Tuning a nanobody against a beta/gamma crystallin

The target is a beta/gamma crystallin from Micromonospora, possibly just one domain of the protein. The site is built from two beta strands and their adjoining loops, and it is rich in aromatic side chains.

Target sequence: MAKNVQDRRGGWRRAKIVGLLAAAATVGTLASATPAFASTGTTTVCSKGNYGSQLVFVNRGGFATFVMPPGKCTSVHFGKYRSERVDVYGYNGAKVFLGYAYINDWKRSTFNTYGSIPGSPYFKLSVS

Starting nanobody: QVQLQESGGGLVQAGGSLRLSCAVSGSIFGILRTDWYRQAPGKQRELVASLTSGGTTDYADSVKGRFTITRDNAKNTVYLQMNSLKPEDTAVYYCHAPIQLAGDEIIVKAYWGQGTQVTVSS

The two are predicted to dock like this:
């Protein structure tokens, strides 16, 4: 049922992974120029509302990103599944489930969160 | 544009039943999960029941065995059947759902209904 609901592809804009990856300084894969680093498996969350944002990778034992405060992004680098569920949470005093999306690990996926908590939080998924 | 509208609340005697409805209207692609919350006077809003798009349900301990959440996909409506009602079930009941909006972009937005009052007299 929920499989591939978010795998629409049409019309989405390319996500940009800018500078903010350096703060997440991944183990062994610095922002410096490794080809595998630039090619696939990058999933990014950016907080663009008044609240912190976190991704949870359900198929990976519940692996969770750091909660990214407003204005910040982080990335993880996975490659295994062509369809993987990612749950999205917002934090501003309270933890709010924002929904989920399925991503293809072999693509670059960016979750941008918007709006306010309390209020009407939302996210957009961009795939490039 | 997208709205959640609760209905079916009211006054009922203890031991009675009510069925709440949460109807989703507007241009949507899908409802990712639907939750029912309730808020009693002087208390924090608490989760009562959840239904995932895949059909998995979960319930607060205080309502297990008495409440049932179901969905009619053709009507974009989720129901909360409340049986064996007790005075402590008195609250405003809210539906809440993260919803994928229709369109070319993948956008998921969380919506709340305005609430419906349930009052259980002893």
């Amino acid at each position: 049922m929920a499989k591939n609901v978010q795998d629409r592809r049409g019309g989405w804009r390319r996500a940009k992974i800018v500078g903010l990856l350096a703060a997440a300084a991944t183990v062994g894969t610095l922002a410096s120029a490794t080809p595998a680093f630039a090619s696939t498996g990058t999933t990014t969350v950016c907080s663009k509302g008044n609240y912190g944002s976190q991704l949870v990778f359900v198929n990976r034992g519940g692996f969770a990103t750091f909660v990214m405060p407003p204005g910040k992004c982080t990335s993880v680098h996975f490659g295994k599944y062509r369809s993987e569920r990612v749950d999205v949470y917002g934090y501003n005093g309270a933890k709010v489930f924002l929904g989920y999306a399925y991503i293809n690990d072999w693509k670059r996926s960016t979750f941008n969160t918007y709006g306010s908590i309390p209020g009407s939080p939302y996210f957009k998924l961009s795939v490039s | 544009q997208v709205q959640l509208q609760e209905s079916g609340g009211g006054l009922v005697q203890a031991g009675g039943s009510l069925r709440l409805s949460c109807a989703v209207s507007g241009s949507i692609f899908g409802i990712l999960r639907t939750d029912w919350y309730r808020q009693a006077p002087g208390k924090q809003r608490e989760l009562v029941a959840s239904l995932t798009s895949g059909g998995t349900t979960d319930y607060a301990d205080s309502v297990k065995g008495r409440f049932t959440i179901t969905r009619d996909n053709a009507k974009n409506t989720v129901y909360l059947q409340m049986n064996s009602l007790k005075p402590e079930d008195t609250a405003v009941y809210y539906c809440h759902a993260p919803i994928q909006l229709a369109g070319d972009e993948i956008i998921v937005k969380a919506y709340w209904g305005q609430g419906t009052q349930v009052t259980v007299s002893s």

Numbering runs sequentially along each chain, without an antibody numbering scheme. The structures and every change in binding come from computation, not measurement.

At the start, the binder's CDR3 lies along the target's Pro121 to Leu125, with backbone hydrogen bonds from Ile106, Val108 and Ala110. On the other strand, the binder's Leu32, Arg33, Ser53 and Pro98 meet the target's Phe97, Gly99 and Tyr100. Every mutation is in the binder, and each design is built on the running best and compared with it.

After S53Y, I106L and A110K, is the binder predicted to hold the target more or less avidly?

Result: Far less avidly, it seems. In the binder, Ser53 of CDR2 had hydrogen-bonded to the target's Tyr100, while Ile106 and Ala110 paired with its Leu125 and Pro121. The mutant cannot be placed reliably. Tyrosine and lysine may be too bulky where small residues sat, but no one mutation can be blamed.

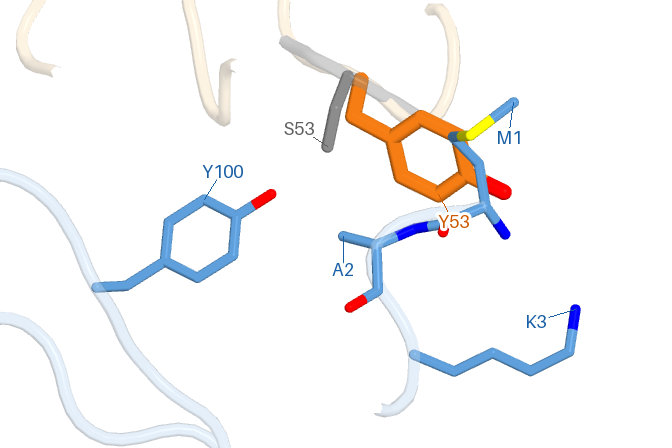
S53Y with the target's Met1, Ala2, Lys3 and Tyr100, showing the old side chain in gray, the new in orange and the target's residues in blue. Here and below, any dashes link polar atoms that lie close in one sampled model; the discussion ignores those that don't recur across predictions.

What would you expect D104L and K109S, both in CDR3, to do to binding?

Result: Probably weaken it greatly. Asp104 had no lasting contact, whereas Lys109 rested against the target's Tyr122. Serine lacks lysine's long carbon chain for covering a ring, which may matter, but the model finds no convincing arrangement to inspect.

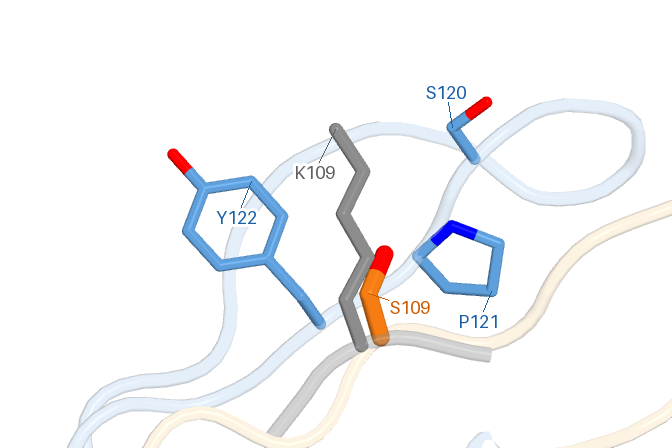
K109S with the target's Ser120, Pro121 and Tyr122.

Would D104W tighten or loosen the modelled grip?

Result: Loosen it. Neither aspartate nor tryptophan keeps hold of the target, so contacts do not explain the loss. This spot in CDR3 may prefer a small, charged residue to a hydrophobic one.

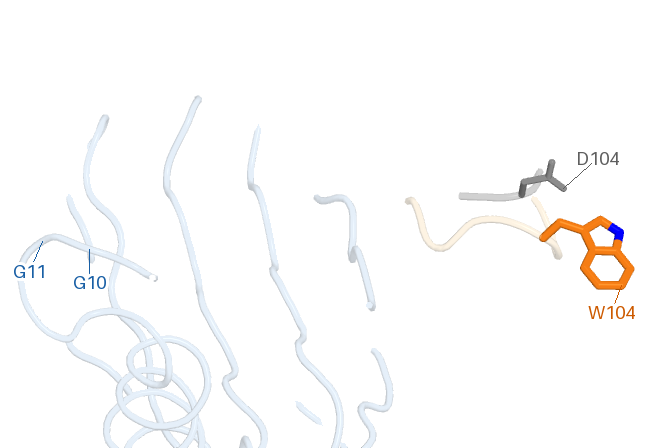
D104W with the target's Gly10 and Gly11.

How would you characterise the computed outcome of P98I?

Result: Greatly improved binding. Pro98, early in CDR3, lay against the target's Phe97 and Gly99, while isoleucine meets its Phe97 and Leu98. The binder shifts, and its Ala110 loses the backbone bond to the target's Pro121. Hydrophobic contact may contribute, though this exchange hardly accounts for so large a gain. P98I is carried forward.

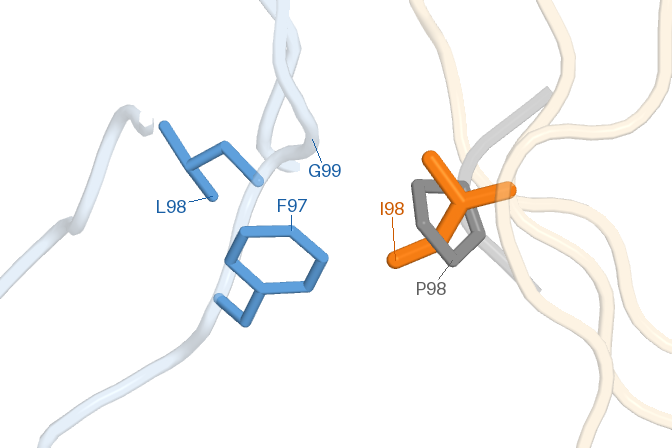
P98I with the target's Phe97, Leu98 and Gly99.

Is the combination of L32Q and D58Y predicted to help or hurt?

Result: It helps. Leu32 in CDR1 leaned on the target's Tyr100. Glutamine keeps that contact and uses its amide to hydrogen-bond to the tyrosine's backbone, which leucine's side chain cannot do. Position 58 in CDR2 has no stable contact before or after. The new bond is a plausible cause, though untested alone, and both mutations join the running best.

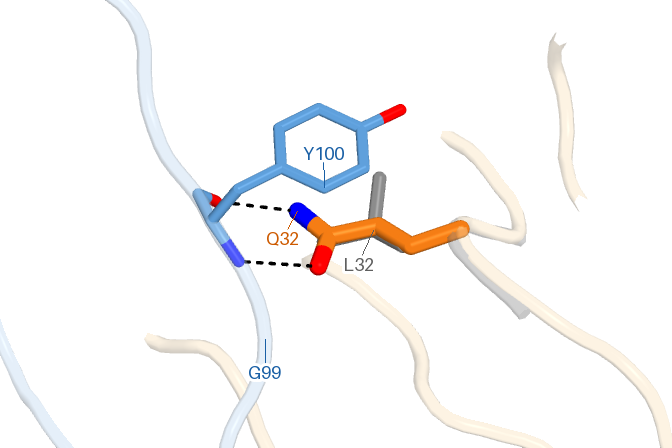
L32Q with the target's Gly99 and Tyr100.

In which direction does T56I push predicted binding?

Result: Nowhere; it stays about level. This CDR2 position makes no sustained contact as threonine or isoleucine, so the added hydrophobic surface presumably goes unused. Threonine stays.

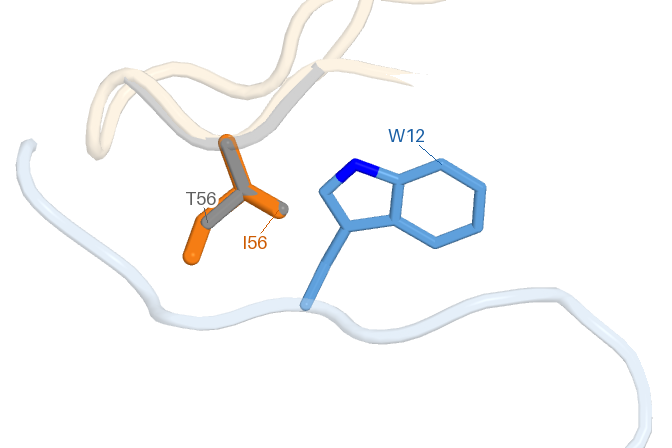
T56I with the target's Trp12.

With I106L alone, does the modelled binder hold on more or less avidly?

Result: Apparently neither. Like isoleucine, leucine touches the target's Leu125 and bonds to its backbone, and it also reaches the target's Ala101. The binder moves, and its Ala110 again bonds to and rests on the target's Pro121. The extra contacts bring no clear gain, so Ile106 remains.

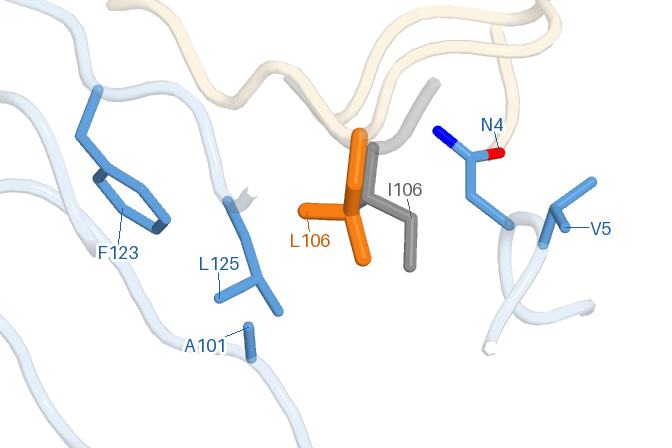
I106L with the target's Asn4, Val5, Ala101, Phe123 and Leu125.

What do you expect I106V to do to the strength of binding, if anything?

Result: Probably nothing. The shorter valine preserves both the backbone bond and the contact with the target's Leu125. This position seems indifferent among these three aliphatic side chains, and the running best stands.

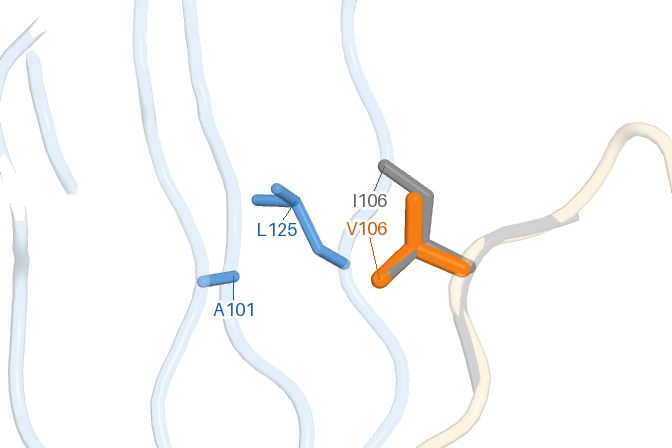
I106V with the target's Ala101 and Leu125.

Would S53N with V108A tighten or loosen the predicted grip?

Result: Loosen it, by a lot. The binder's Ser53 had bonded to the target's Tyr100, and Val108 both lay against the target's Phe123 and paired with its backbone. No dependable complex emerges. Alanine offers less hydrophobic surface and favors strands less than valine, but the larger asparagine could also be responsible.

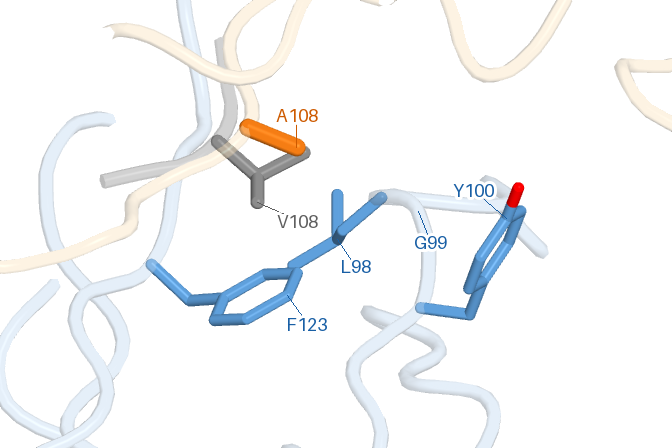
V108A with the target's Leu98, Gly99, Tyr100 and Phe123.

What is the computed outcome of F29S, I98P and I99V together?

Result: Improved binding. Position 29 in CDR1 and position 99 in CDR3 have no regular contact before or after. Ile98 had been touching only the target's Phe97, and the restored proline covers Gly99 too.

The binder's framework also joins in. Its Tyr37 meets the target's Val96 and hydrogen-bonds to the backbone of Phe97, and its Gln44 reaches the target's Gly93. Meanwhile, the binder's Ser53 lets go of the target's Tyr100. The broader footprint may explain the gain, though no single mutation can claim it. All three are kept, so the once favorable Ile98 proves dispensable in this setting.

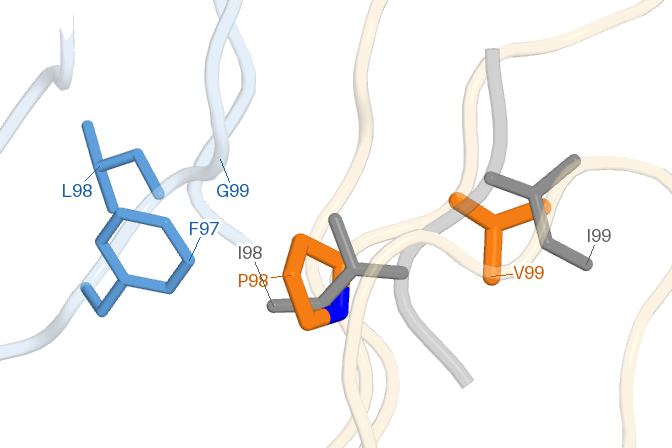
I98P and I99V with the target's Phe97, Leu98 and Gly99.

Do D35N, I107L and V108A help or hurt in the model?

Result: They hurt badly. The binder's Asp35, in CDR1, had only grazed the target's Phe97, while Ile107 and Val108 lay against its Lys124 and Phe123. The mutant's position is too uncertain to read. Replacing two neighboring beta-branched residues may unsettle the CDR3 strand, and V108A recurs from an earlier large loss, although D35N cannot be excluded.

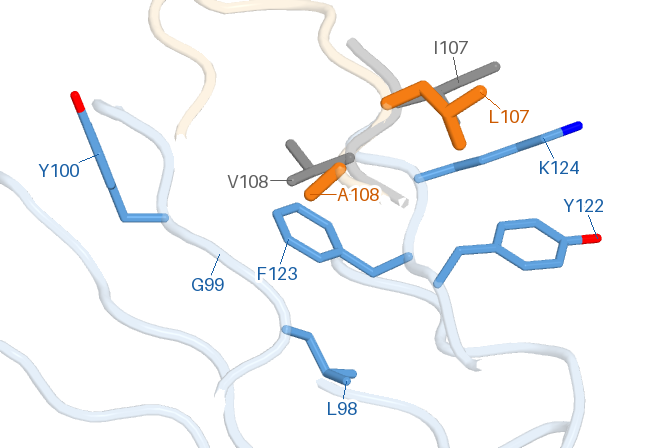
V108A and I107L with the target's Leu98, Gly99, Tyr100, Tyr122, Phe123 and Lys124.

Which way do R33A, P98V and V108I push computed binding?

Result: Sharply downward. Ala33 still touches the target's Phe97, as arginine did, and Ile108 keeps valine's hold on its Phe123. Val98, however, only brushes the target's Phe97 to Gly99, where proline sat snugly. The binder shifts, losing the Tyr37 and Gln44 contacts while its Ser53 regains the target's Tyr100. The loosened framework may be the cost, but its cause is not isolated.

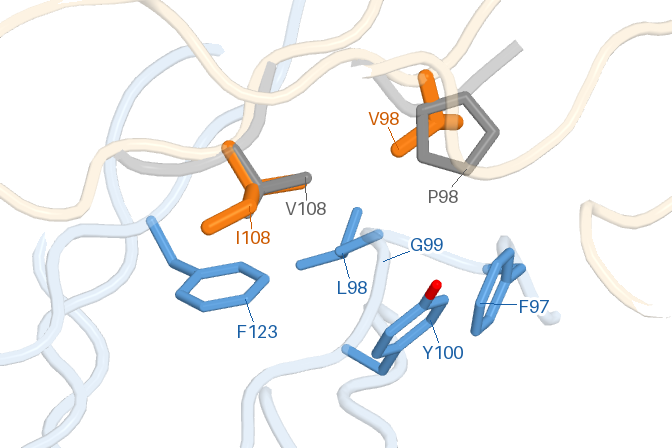
V108I and P98V with the target's Phe97, Leu98, Gly99, Tyr100 and Phe123.

After H96K and I107V in CDR3, is binding expected to be more or less avid?

Result: Much less avid, it seems. The binder's His96 had hydrogen-bonded to the backbone of the target's Phe97, whereas lysine merely skims the target's Val96 and Phe97. Val107 keeps isoleucine's contact with the target's Lys124. The framework's Tyr37 and Gln44 again disengage as the Ser53 bond returns. Losing histidine's compact hydrogen-bonding ring is the likelier cause, though the pair is not separated.

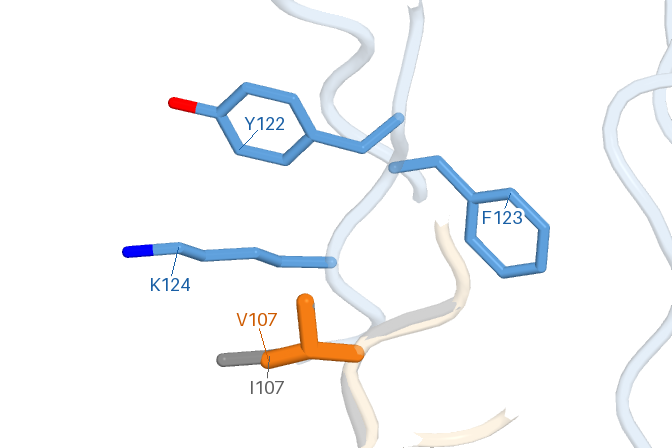
I107V with the target's Tyr122, Phe123 and Lys124.

What would you expect of Q32L and R33W, side by side in CDR1?

Result: Probably far weaker binding. Gln32 had touched and hydrogen-bonded to the target's Tyr100, and Arg33 lay on its Phe97. The model gives no trustworthy placement for the mutant. Leucine was accommodated at the start, so suspicion leans toward the bulky tryptophan, perhaps compounded by losing glutamine's amide.

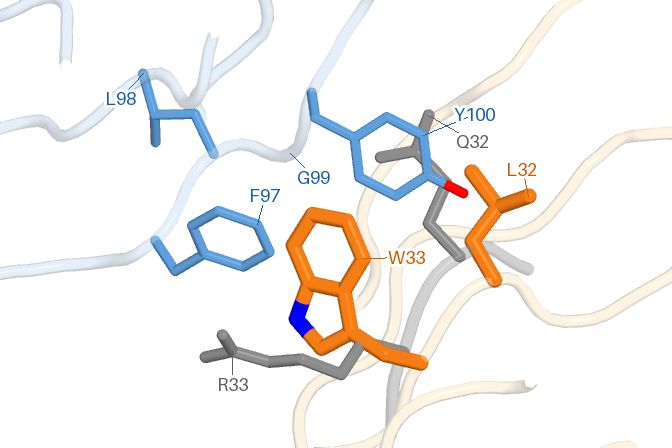
Q32L and R33W with the target's Phe97, Leu98, Gly99 and Tyr100.

Would P98V and E105D in CDR3 tighten or loosen the computed grip?

Result: Loosen it. Asp105 preserves glutamate's salt bridge to the target's Lys124 and also nestles against it. Val98 again makes only glancing contact where proline covered the target's Phe97 and Gly99. The binder's Tyr37 and Gln44 contacts vanish, and its Ser53 bond reappears. Since the charge pair survives, valine is the more plausible culprit.

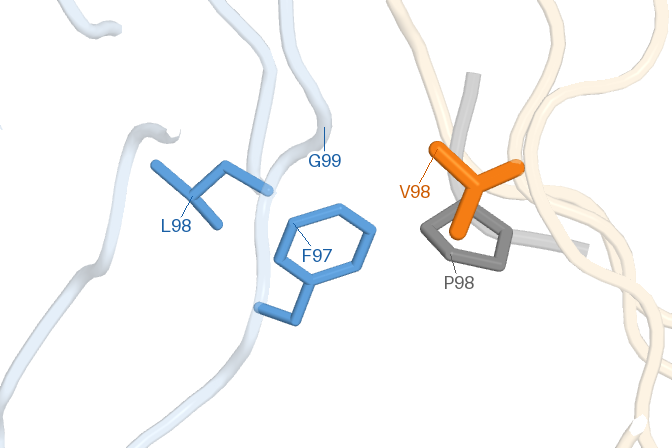
P98V with the target's Phe97, Leu98 and Gly99.

How would you characterise predicted binding after V108G?

Result: Severely impaired. Glycine keeps the backbone bond to the target's Phe123 but loses valine's side-chain contact with it, and the binder's Tyr37 slips off the target's Val96. As a lone mutation, this shows that the backbone bond is not enough in the model. The position probably needs hydrophobic bulk and a strand-favoring residue, which also fits both losses involving alanine.

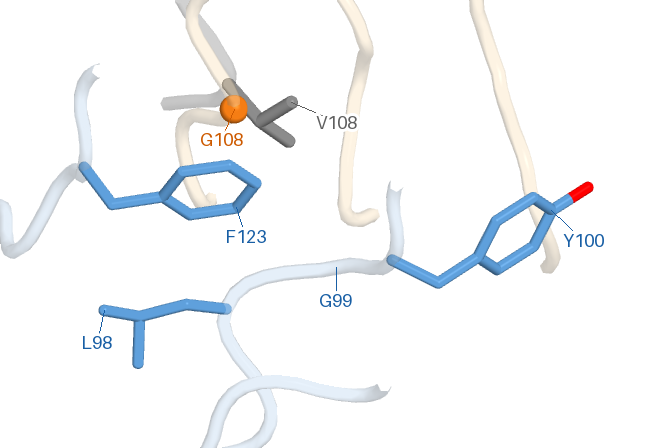
V108G with the target's Leu98, Gly99, Tyr100 and Phe123.

In the prediction, do P98T, E105D and I106L help or hurt?

Result: They hurt a great deal. Unlike proline, Thr98 misses the target's Phe97 and scarcely meets its Leu98 and Gly99. Asp105 retains the salt bridge to the target's Lys124, and Leu106 keeps its Leu125 and adds Ala101. Once more the binder trades its Tyr37 and Gln44 contacts for the Ser53 bond. I106L made little difference earlier, so a polar threonine beside an aromatic ring is the leading suspect, though unproven.

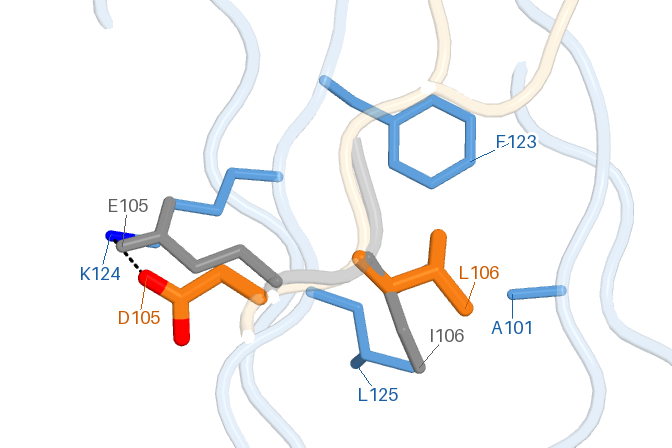
I106L and E105D with the target's Ala101, Phe123, Lys124 and Leu125.

The best design overall carries F29S, L32Q, D58Y and I99V, with proline back at position 98. It is predicted to bind far better than the start, through a confidently modelled interface.

Final nanobody: QVQLQESGGGLVQAGGSLRLSCAVSGSISGIQRTDWYRQAPGKQRELVASLTSGGTTYYADSVKGRFTITRDNAKNTVYLQMNSLKPEDTAVYYCHAPVQLAGDEIIVKAYWGQGTQVTVSS

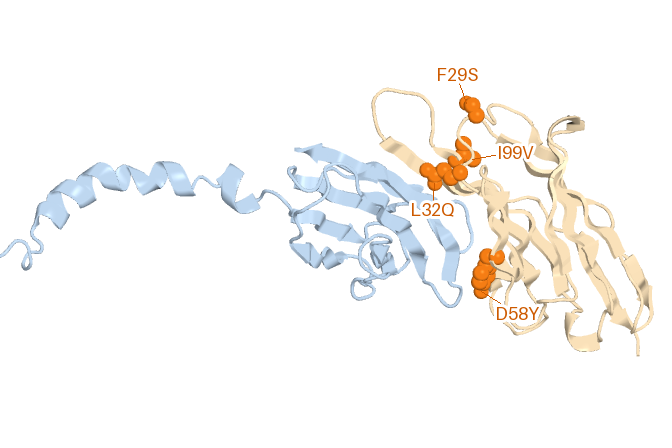
The final complex, with the target in pale blue, the binder in pale orange and the side chains that differ from the start as orange spheres.

The predictions favor a CDR3 that pairs as a strand with the target's Pro121 to Leu125. The clearest need is a hydrophobic side chain such as Val108 against the target's Phe123, while binder position 106 accepts isoleucine, leucine or valine. An acidic residue at 105 and Ile107 meet the target's Lys124, and Lys109 and Ala110 cover its Tyr122 and Pro121.

Along the other strand, they favor the binder's Gln32 and His96 for hydrogen bonds to the target's backbone, with Arg33 and Pro98 against its Phe97. Isoleucine at 98 also does well in an earlier setting. The framework's Tyr37, Gln44 and Trp112 extend the interface over the target's Gly93 to Phe97 and Gly119.

The predictions argue against glycine at binder position 108 and tryptophan at 104. With less certainty, since these come in combinations, they also disfavor alanine at 108, valine or threonine at 98, lysine at 96, tryptophan at 33, and trading the framework contacts for the Ser53 hydrogen bond.